Fitting a minibinder to a phage tail terminator-like protein

A helix lying across β-strands has to cover exposed hydrophobic side chains while accommodating the polar groups between them. This site on a phage tail terminator-like protein from Pseudomonas posed that problem, with aromatic rings, charges and loop backbone close together. The structures and binding effects described here were all predicted by computer, not measured.

Target sequence: MSELFNVRAALRQRLLQVAGLPTGHAWENEGYDPTPGTPWLKEKLMPASTTVASFGSNGASDGLLRDDGVWQITVFYPAGKGTKAAEQMASAICQAFRPGLSGFMTYGETTVVSRKAQAGPAMPEPDWYGIPISVTYYLHRPNS

Starting binder: MTLDEVEAKLRELAAEHPEKLLAIASVYLIYENVRYVAKEEGREMNEEERAFFAGEIEKIRAA

Backbone model:
Amino acid sequence: MSELFNVRAALRQRLLQVAGLPTGHAWENEGYDPTPGTPWLKEKLMPASTTVASFGSNGASDGLLRDDGVWQITVFYPAGKGTKAAEQMASAICQAFRPGLSGFMTYGETTVVSRKAQAGPAMPEPDWYGIPISVTYYLHRPNS
Amino acid sequence: MTLDEVEAKLRELAAEHPEKLLAIASVYLIYENVRYVAKEEGREMNEEERAFFAGEIEKIRAA
């Protein structure tokens, strides 16, 4: 079973629940050609590190690994039409991935936890106003 | 249950049921996240949080 696929699937499932989400989706390594004037988003999964988890049965060799990473979503809205739609969407996405009891997502046997969701500086392009959102995630998986 | 009691129970279950380690550890990840928020807000768990962990612990025990 691929943990990376399950991580992406769990995160994507939560994203797709956001009301009013842009209808254009450029999923990583899938072709997408934006329609002028139609909001869209892209995403990229960036695994960062794997460490031995601090939780496990007596520290045995069959303990757990902890994977950490970032899932970056960038929302794009038509350029030259102000910032409100993009900013409201970025806030809604950050809310969907807020830490605490709401900050877990499950796909298959994988539970992914979001610790932080933060909008970054806007990314203006000739036709698009983009806002990146970084979701810091982590999970446990078997060490054997 | 308090935050400390939840952690103690999860570690106890992991020691008693090594075959359930991944399920227990998944609840522990959620617990760490809830503990983080509660400490930032200077409080113990609220009723919803307590009910969640009581339910998850019982699901692990019953499985």

The binder's second helix ran along the target's strands, while its first met target Phe55 and its third met target Leu101. Each mutant was made from the reference, the best design up to that point.

S26Q+L29I was predicted to strengthen binding and became the reference. Ser26 had only rested against target Thr111, whereas the longer Gln26 hydrogen-bonded to it and to the backbone of target Glu109. Ile29 stayed against target Val113, Tyr138 and His140, traded Leu139 for Thr111, and hydrogen-bonded to Tyr138 through its backbone. Either mutation could have supplied the gain.

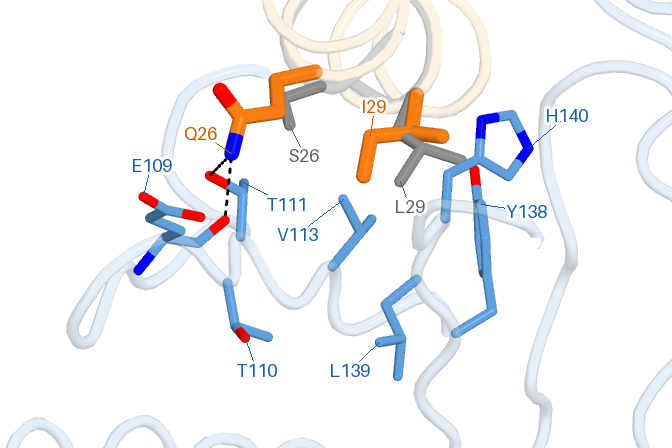
S26Q+L29I near target Glu109, Thr111 and Tyr138, with old side chains gray, new ones orange and target residues blue. Here and below, any dashes link polar atoms that lie close in one sampled model; the description keeps to bonds found in a majority of the models.

V34N+V37W was expected to be a much weaker binder. The valines had covered the target's loop from Pro99 to Leu101, and the mutant could not be placed reliably. A polar amide and a bulky indole may have been poor substitutes for compact hydrophobic groups.

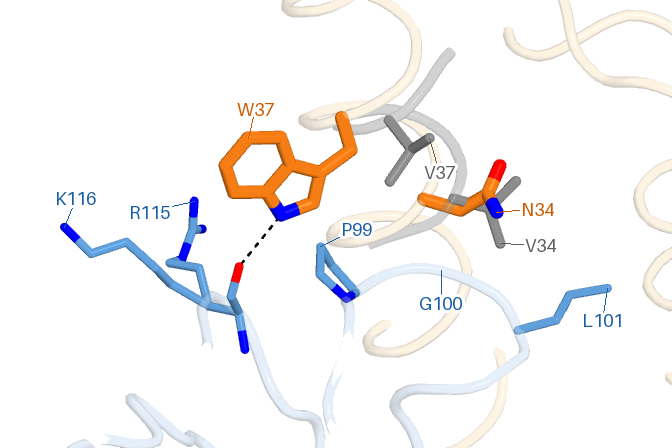
V34N+V37W beside target Pro99, Gly100 and Leu101.

E49Q weakened predicted binding. Glutamate and glutamine both lay against target Leu101, so the contacts did not explain the cost of removing this charge.

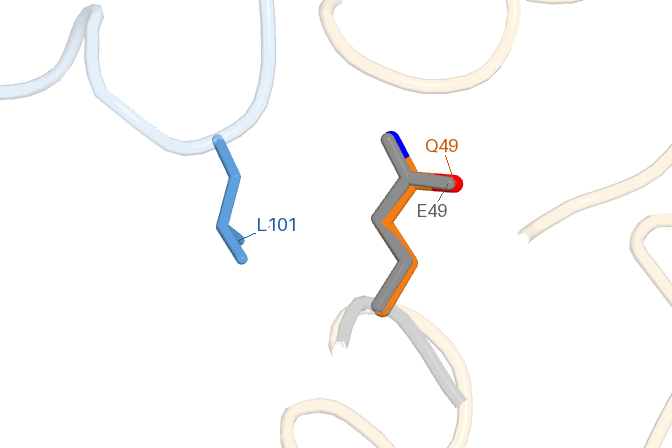
E49Q beside target Leu101.

L22S+I30V was also predicted to weaken binding. Ser22 lost the leucine's contact with target Pro142, while Val30 still reached target Phe104. Both mutations removed hydrocarbon, probably leaving less nonpolar surface buried.

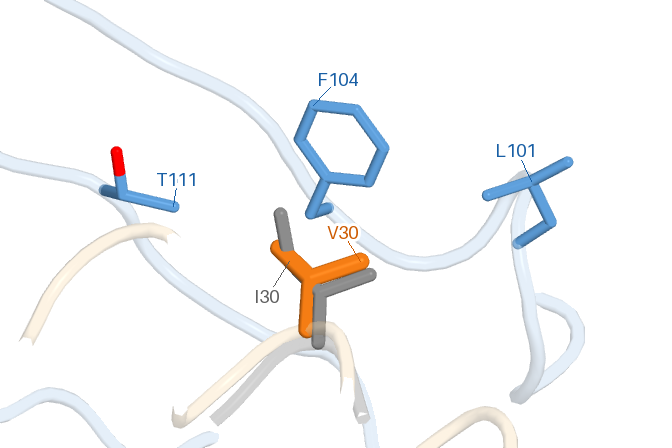
I30V with target Leu101, Phe104 and Thr111.

For Y28F+V37T, the prediction was much weaker binding. Phe28 still met target Phe55 but lacked tyrosine's hydroxyl. Thr37 replaced valine's packing against target Pro99 and Gly100 with a hydrogen bond to the Gly100 backbone, which apparently could not offset what the pair gave up.

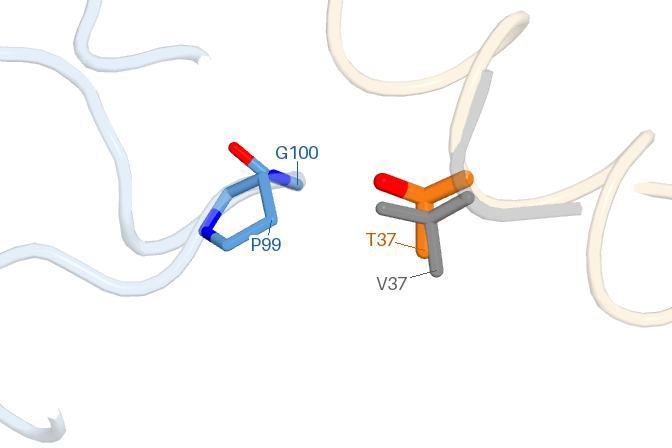
V37T beside target Pro99 and Gly100.

A25L+F52Y was expected to weaken binding sharply, and no dependable complex emerged. Ala25 had sat against target Phe55 and Leu64, and Phe52 against target Leu101 and Phe104. Leucine may have crowded the first patch, or the added hydroxyl may have disturbed the second.

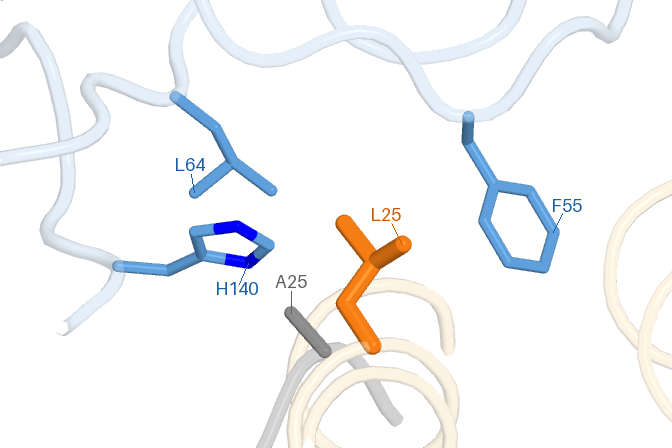
A25L among target Phe55, Leu64 and His140.

A14G+Q26E was predicted to be a weaker binder. Gly14 lost alanine's contact with target Phe55, and Glu26 only grazed target Glu109 and Thr111, without glutamine's hydrogen bonds. A carboxylate cannot donate such bonds, and Glu109 may also have repelled it.

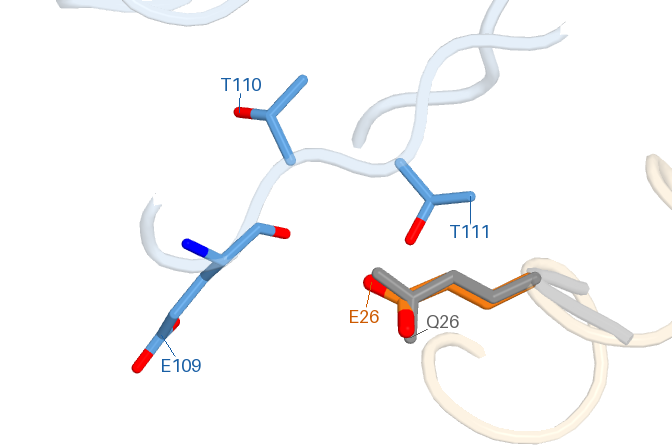
Q26E beside target Glu109, Thr110 and Thr111.

With N33A+Y36I, binding was expected to weaken. Ala33 had a backbone hydrogen bond to target Tyr138, but lost asparagine's bond to the target's Ser114 backbone and its contacts with Pro99 and Val113. Ile36 gave up only a glancing touch on target Arg115, making position 33 the likelier cause.

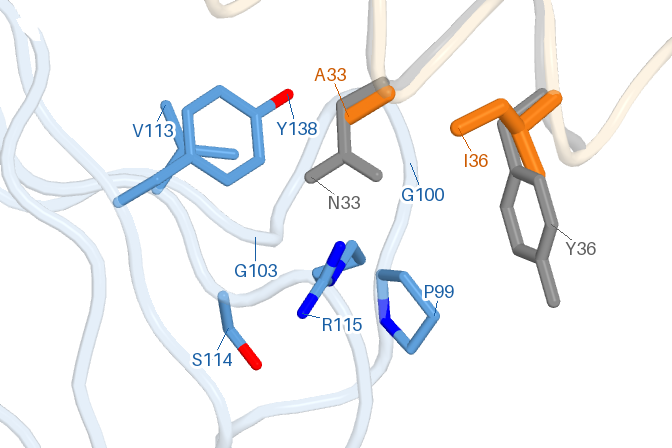
N33A+Y36I near target Pro99, Ser114 and Arg115.

I29W was predicted to weaken binding greatly. Isoleucine had nestled among target Thr111, Val113, Tyr138 and His140, but with tryptophan the binder found no convincing placement. The indole was probably too large to let the helix lie against the strands.

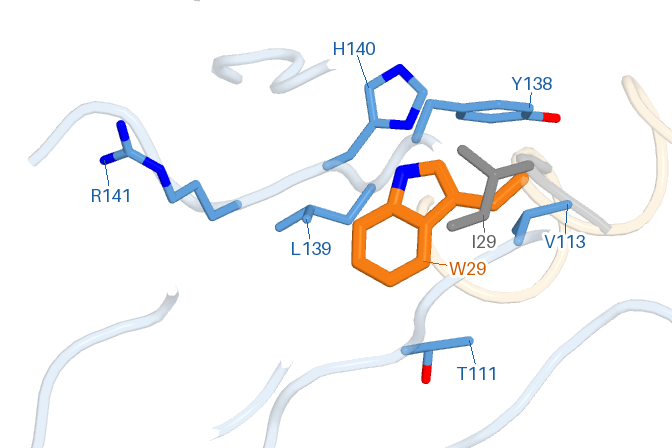
I29W among target Thr111, Val113, Tyr138 and His140.

L10W+I29S+I30Q was expected to be a far weaker binder, with its position on the target uncertain. Leu10 had touched target Phe55, Ile29 the central strands, and Ile30 target Phe104. Added bulk at the first site or added polarity at the others could have been responsible.

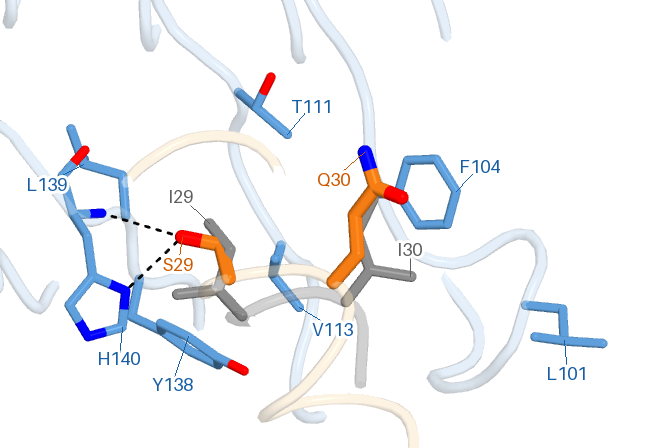
I29S+I30Q near target Phe104, Val113 and Tyr138.

N33F greatly weakened predicted binding and left no trustworthy bound arrangement. Asn33 had fitted against target Pro99 and Val113 while bonding to the Ser114 backbone. A phenyl ring cannot make that hydrogen bond and probably needed more room.

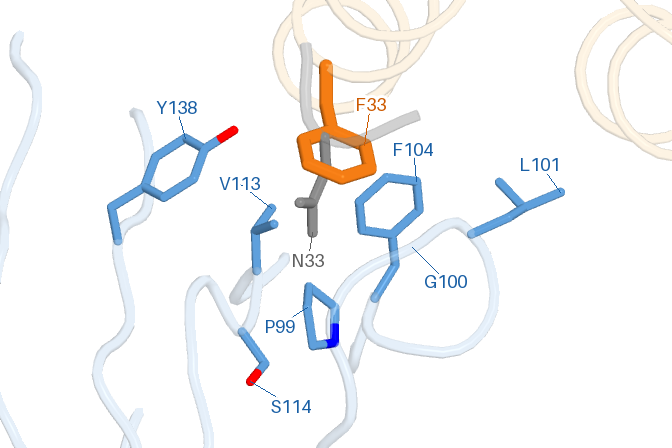
N33F near target Pro99, Val113 and Ser114.

I29A+Y36M+K39E was expected to be a stronger binder and became the reference. Ala29 gave up some packing but kept its contact with target His140 and its backbone bond to target Tyr138. Where Tyr36 had brushed target Arg115, flexible Met36 settled against both Arg115 and Pro99, possibly outweighing that loss. Neither residue at position 39 made lasting contact.

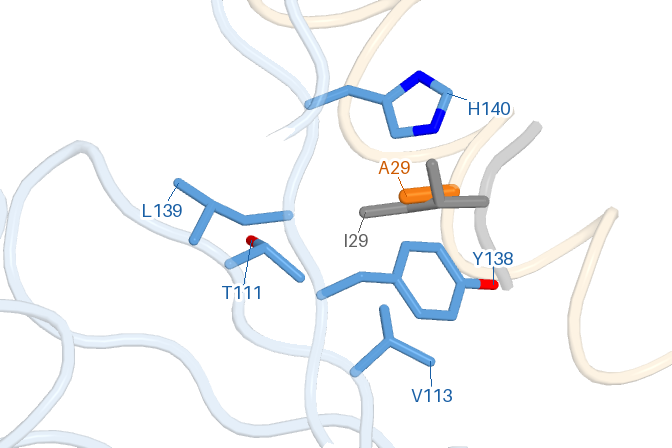
I29A with target Val113, Tyr138 and His140.

L21Q+V34I+E49R was predicted to weaken binding. Gln21 kept leucine's contact with target Leu64 but lost Gly63, while Ile34 and Arg49 retained their predecessors' partners, including target Leu101. Polarity beside Leu64 or the loss of Glu49's negative charge may have mattered, the latter echoing E49Q.

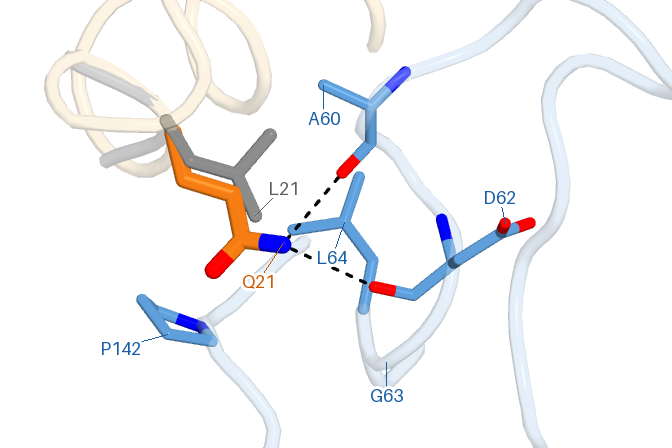
L21Q near target Gly63, Leu64 and Pro142.

A23P+K59R strengthened predicted binding, and both mutations were carried forward. Neither position engaged the target consistently before or after, so contacts did not explain the gain. Proline near the start of the second helix might have influenced its shape.

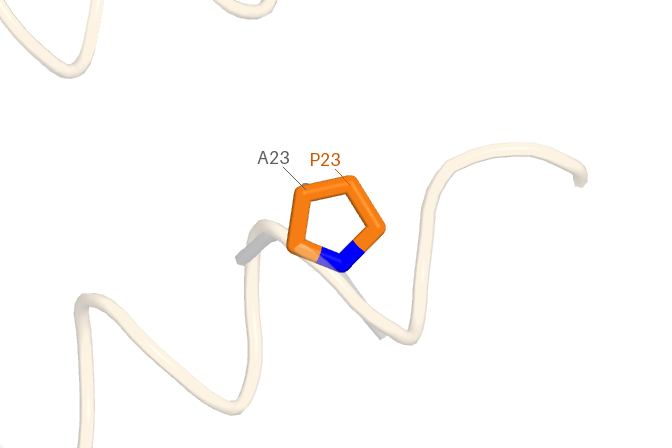
A23P, with no target residue close enough to be drawn.

A25L+A29L was expected to be a much weaker binder. Leu25 traded target His140 for Phe55, and Leu29 added target Val113 and Leu139. However, binder Leu21, Leu22 and Tyr28 lost their respective contacts with target Leu64, Pro142 and His140, suggesting that the extra bulk shifted the helix.

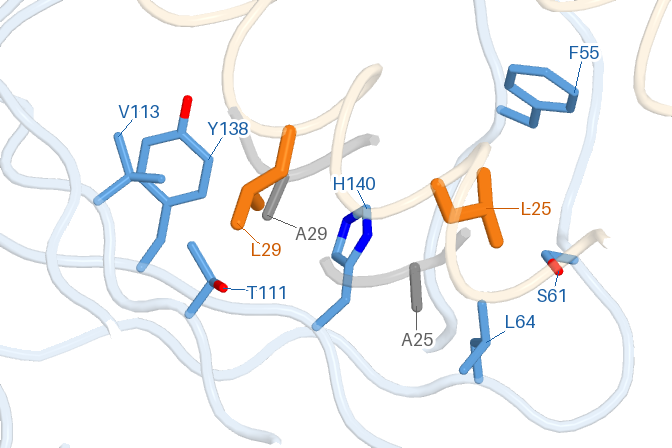
A25L+A29L among target Phe55, Leu64, Tyr138 and His140.

R11I+Y28F+V37H was predicted to weaken binding severely. Arg11 had lain against target Phe55 and hydrogen-bonded to its backbone, whereas Ile11 met only target Gly56. Phe28 lost target His140, and His37 lost target Pro99. These losses could not be separated, although positions 28 and 37 had fared badly together before.

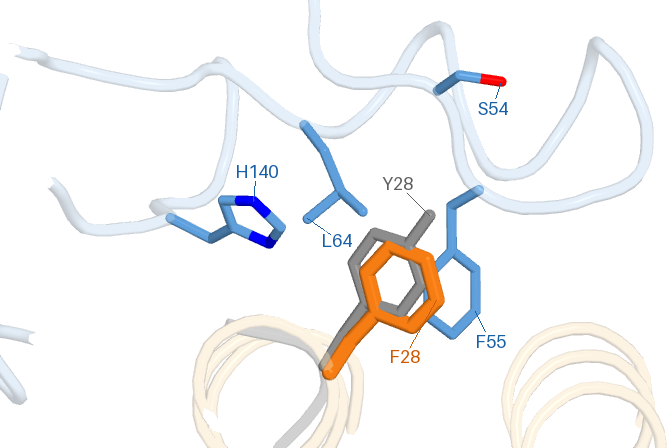
Y28F near target Ser54, Phe55 and His140.

E32V was predicted to strengthen binding and gave the new reference. Glu32 had formed a salt bridge with target Arg66 and hydrogen bonds to target Ser54 and His140. Val32 simply leaned on target Tyr138. Stripping water from a carboxylate is costly, and those polar interactions may not have repaid the expense.

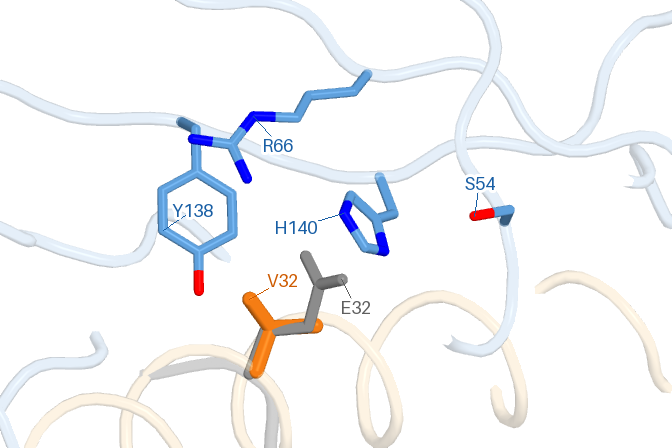
E32V with target Ser54, Arg66, Tyr138 and His140.

R11N+N33Q was expected to be a weaker binder. Asn11 still touched target Phe55 but lost the bond to its backbone. Gln33 added packing against target Arg115 and Tyr138 but lost the bond to the Ser114 backbone. Both replacements were polar, so their lengths probably suited these bonds less well.

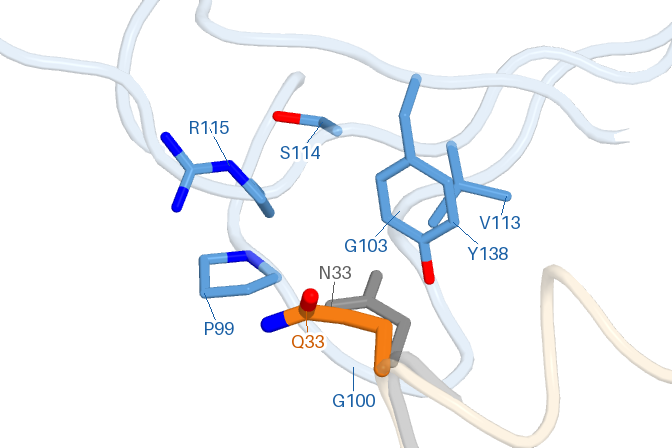
N33Q near target Ser114, Arg115 and Tyr138.

The best design carried A23P+S26Q+L29A+E32V+Y36M+K39E+K59R. It was expected to be a far stronger binder than the starting design, and its interface was modelled with confidence.

Final binder: MTLDEVEAKLRELAAEHPEKLLPIAQVYAIYVNVRMVAEEEGREMNEEERAFFAGEIERIRAA

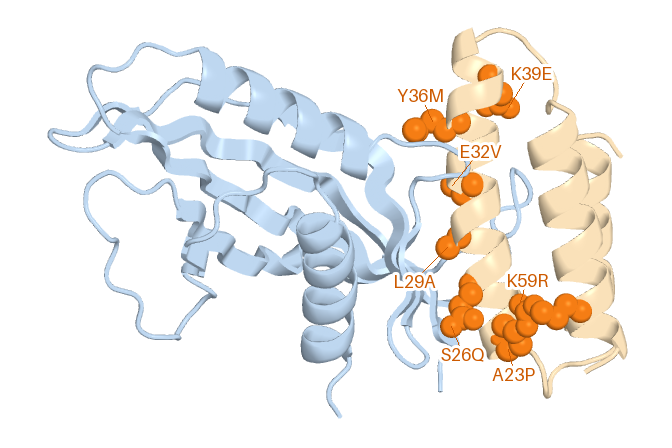
The final complex, with the target pale blue, the binder pale orange and side chains that differ from the start as orange spheres.

Against this target, the predictions favored a second helix with small residues, Ala25 and Ala29, facing target His140. Hydrophobic groups surrounded them: binder Leu21 and Leu22 by target Pro142, Tyr28 by target Phe55, Ile30 by target Phe104, and Val32, preferred to glutamate, by target Tyr138. Binder Val34, Met36, Val37 and Phe52 covered the target's Pro99 to Leu101 loop. Binder Arg11, Gln26 and Asn33 supplied polar groups of suitable reach to bond with the target's backbone at Phe55, Glu109 and Ser114, respectively.

Single mutations argued against large aromatics at binder positions 29 and 33, and against neutralizing Glu49. Less directly, combined mutations suggested that the predictions disfavored enlarging Ala25, replacing Tyr28 or Val37, and giving up those hydrogen bonds to the target's backbone.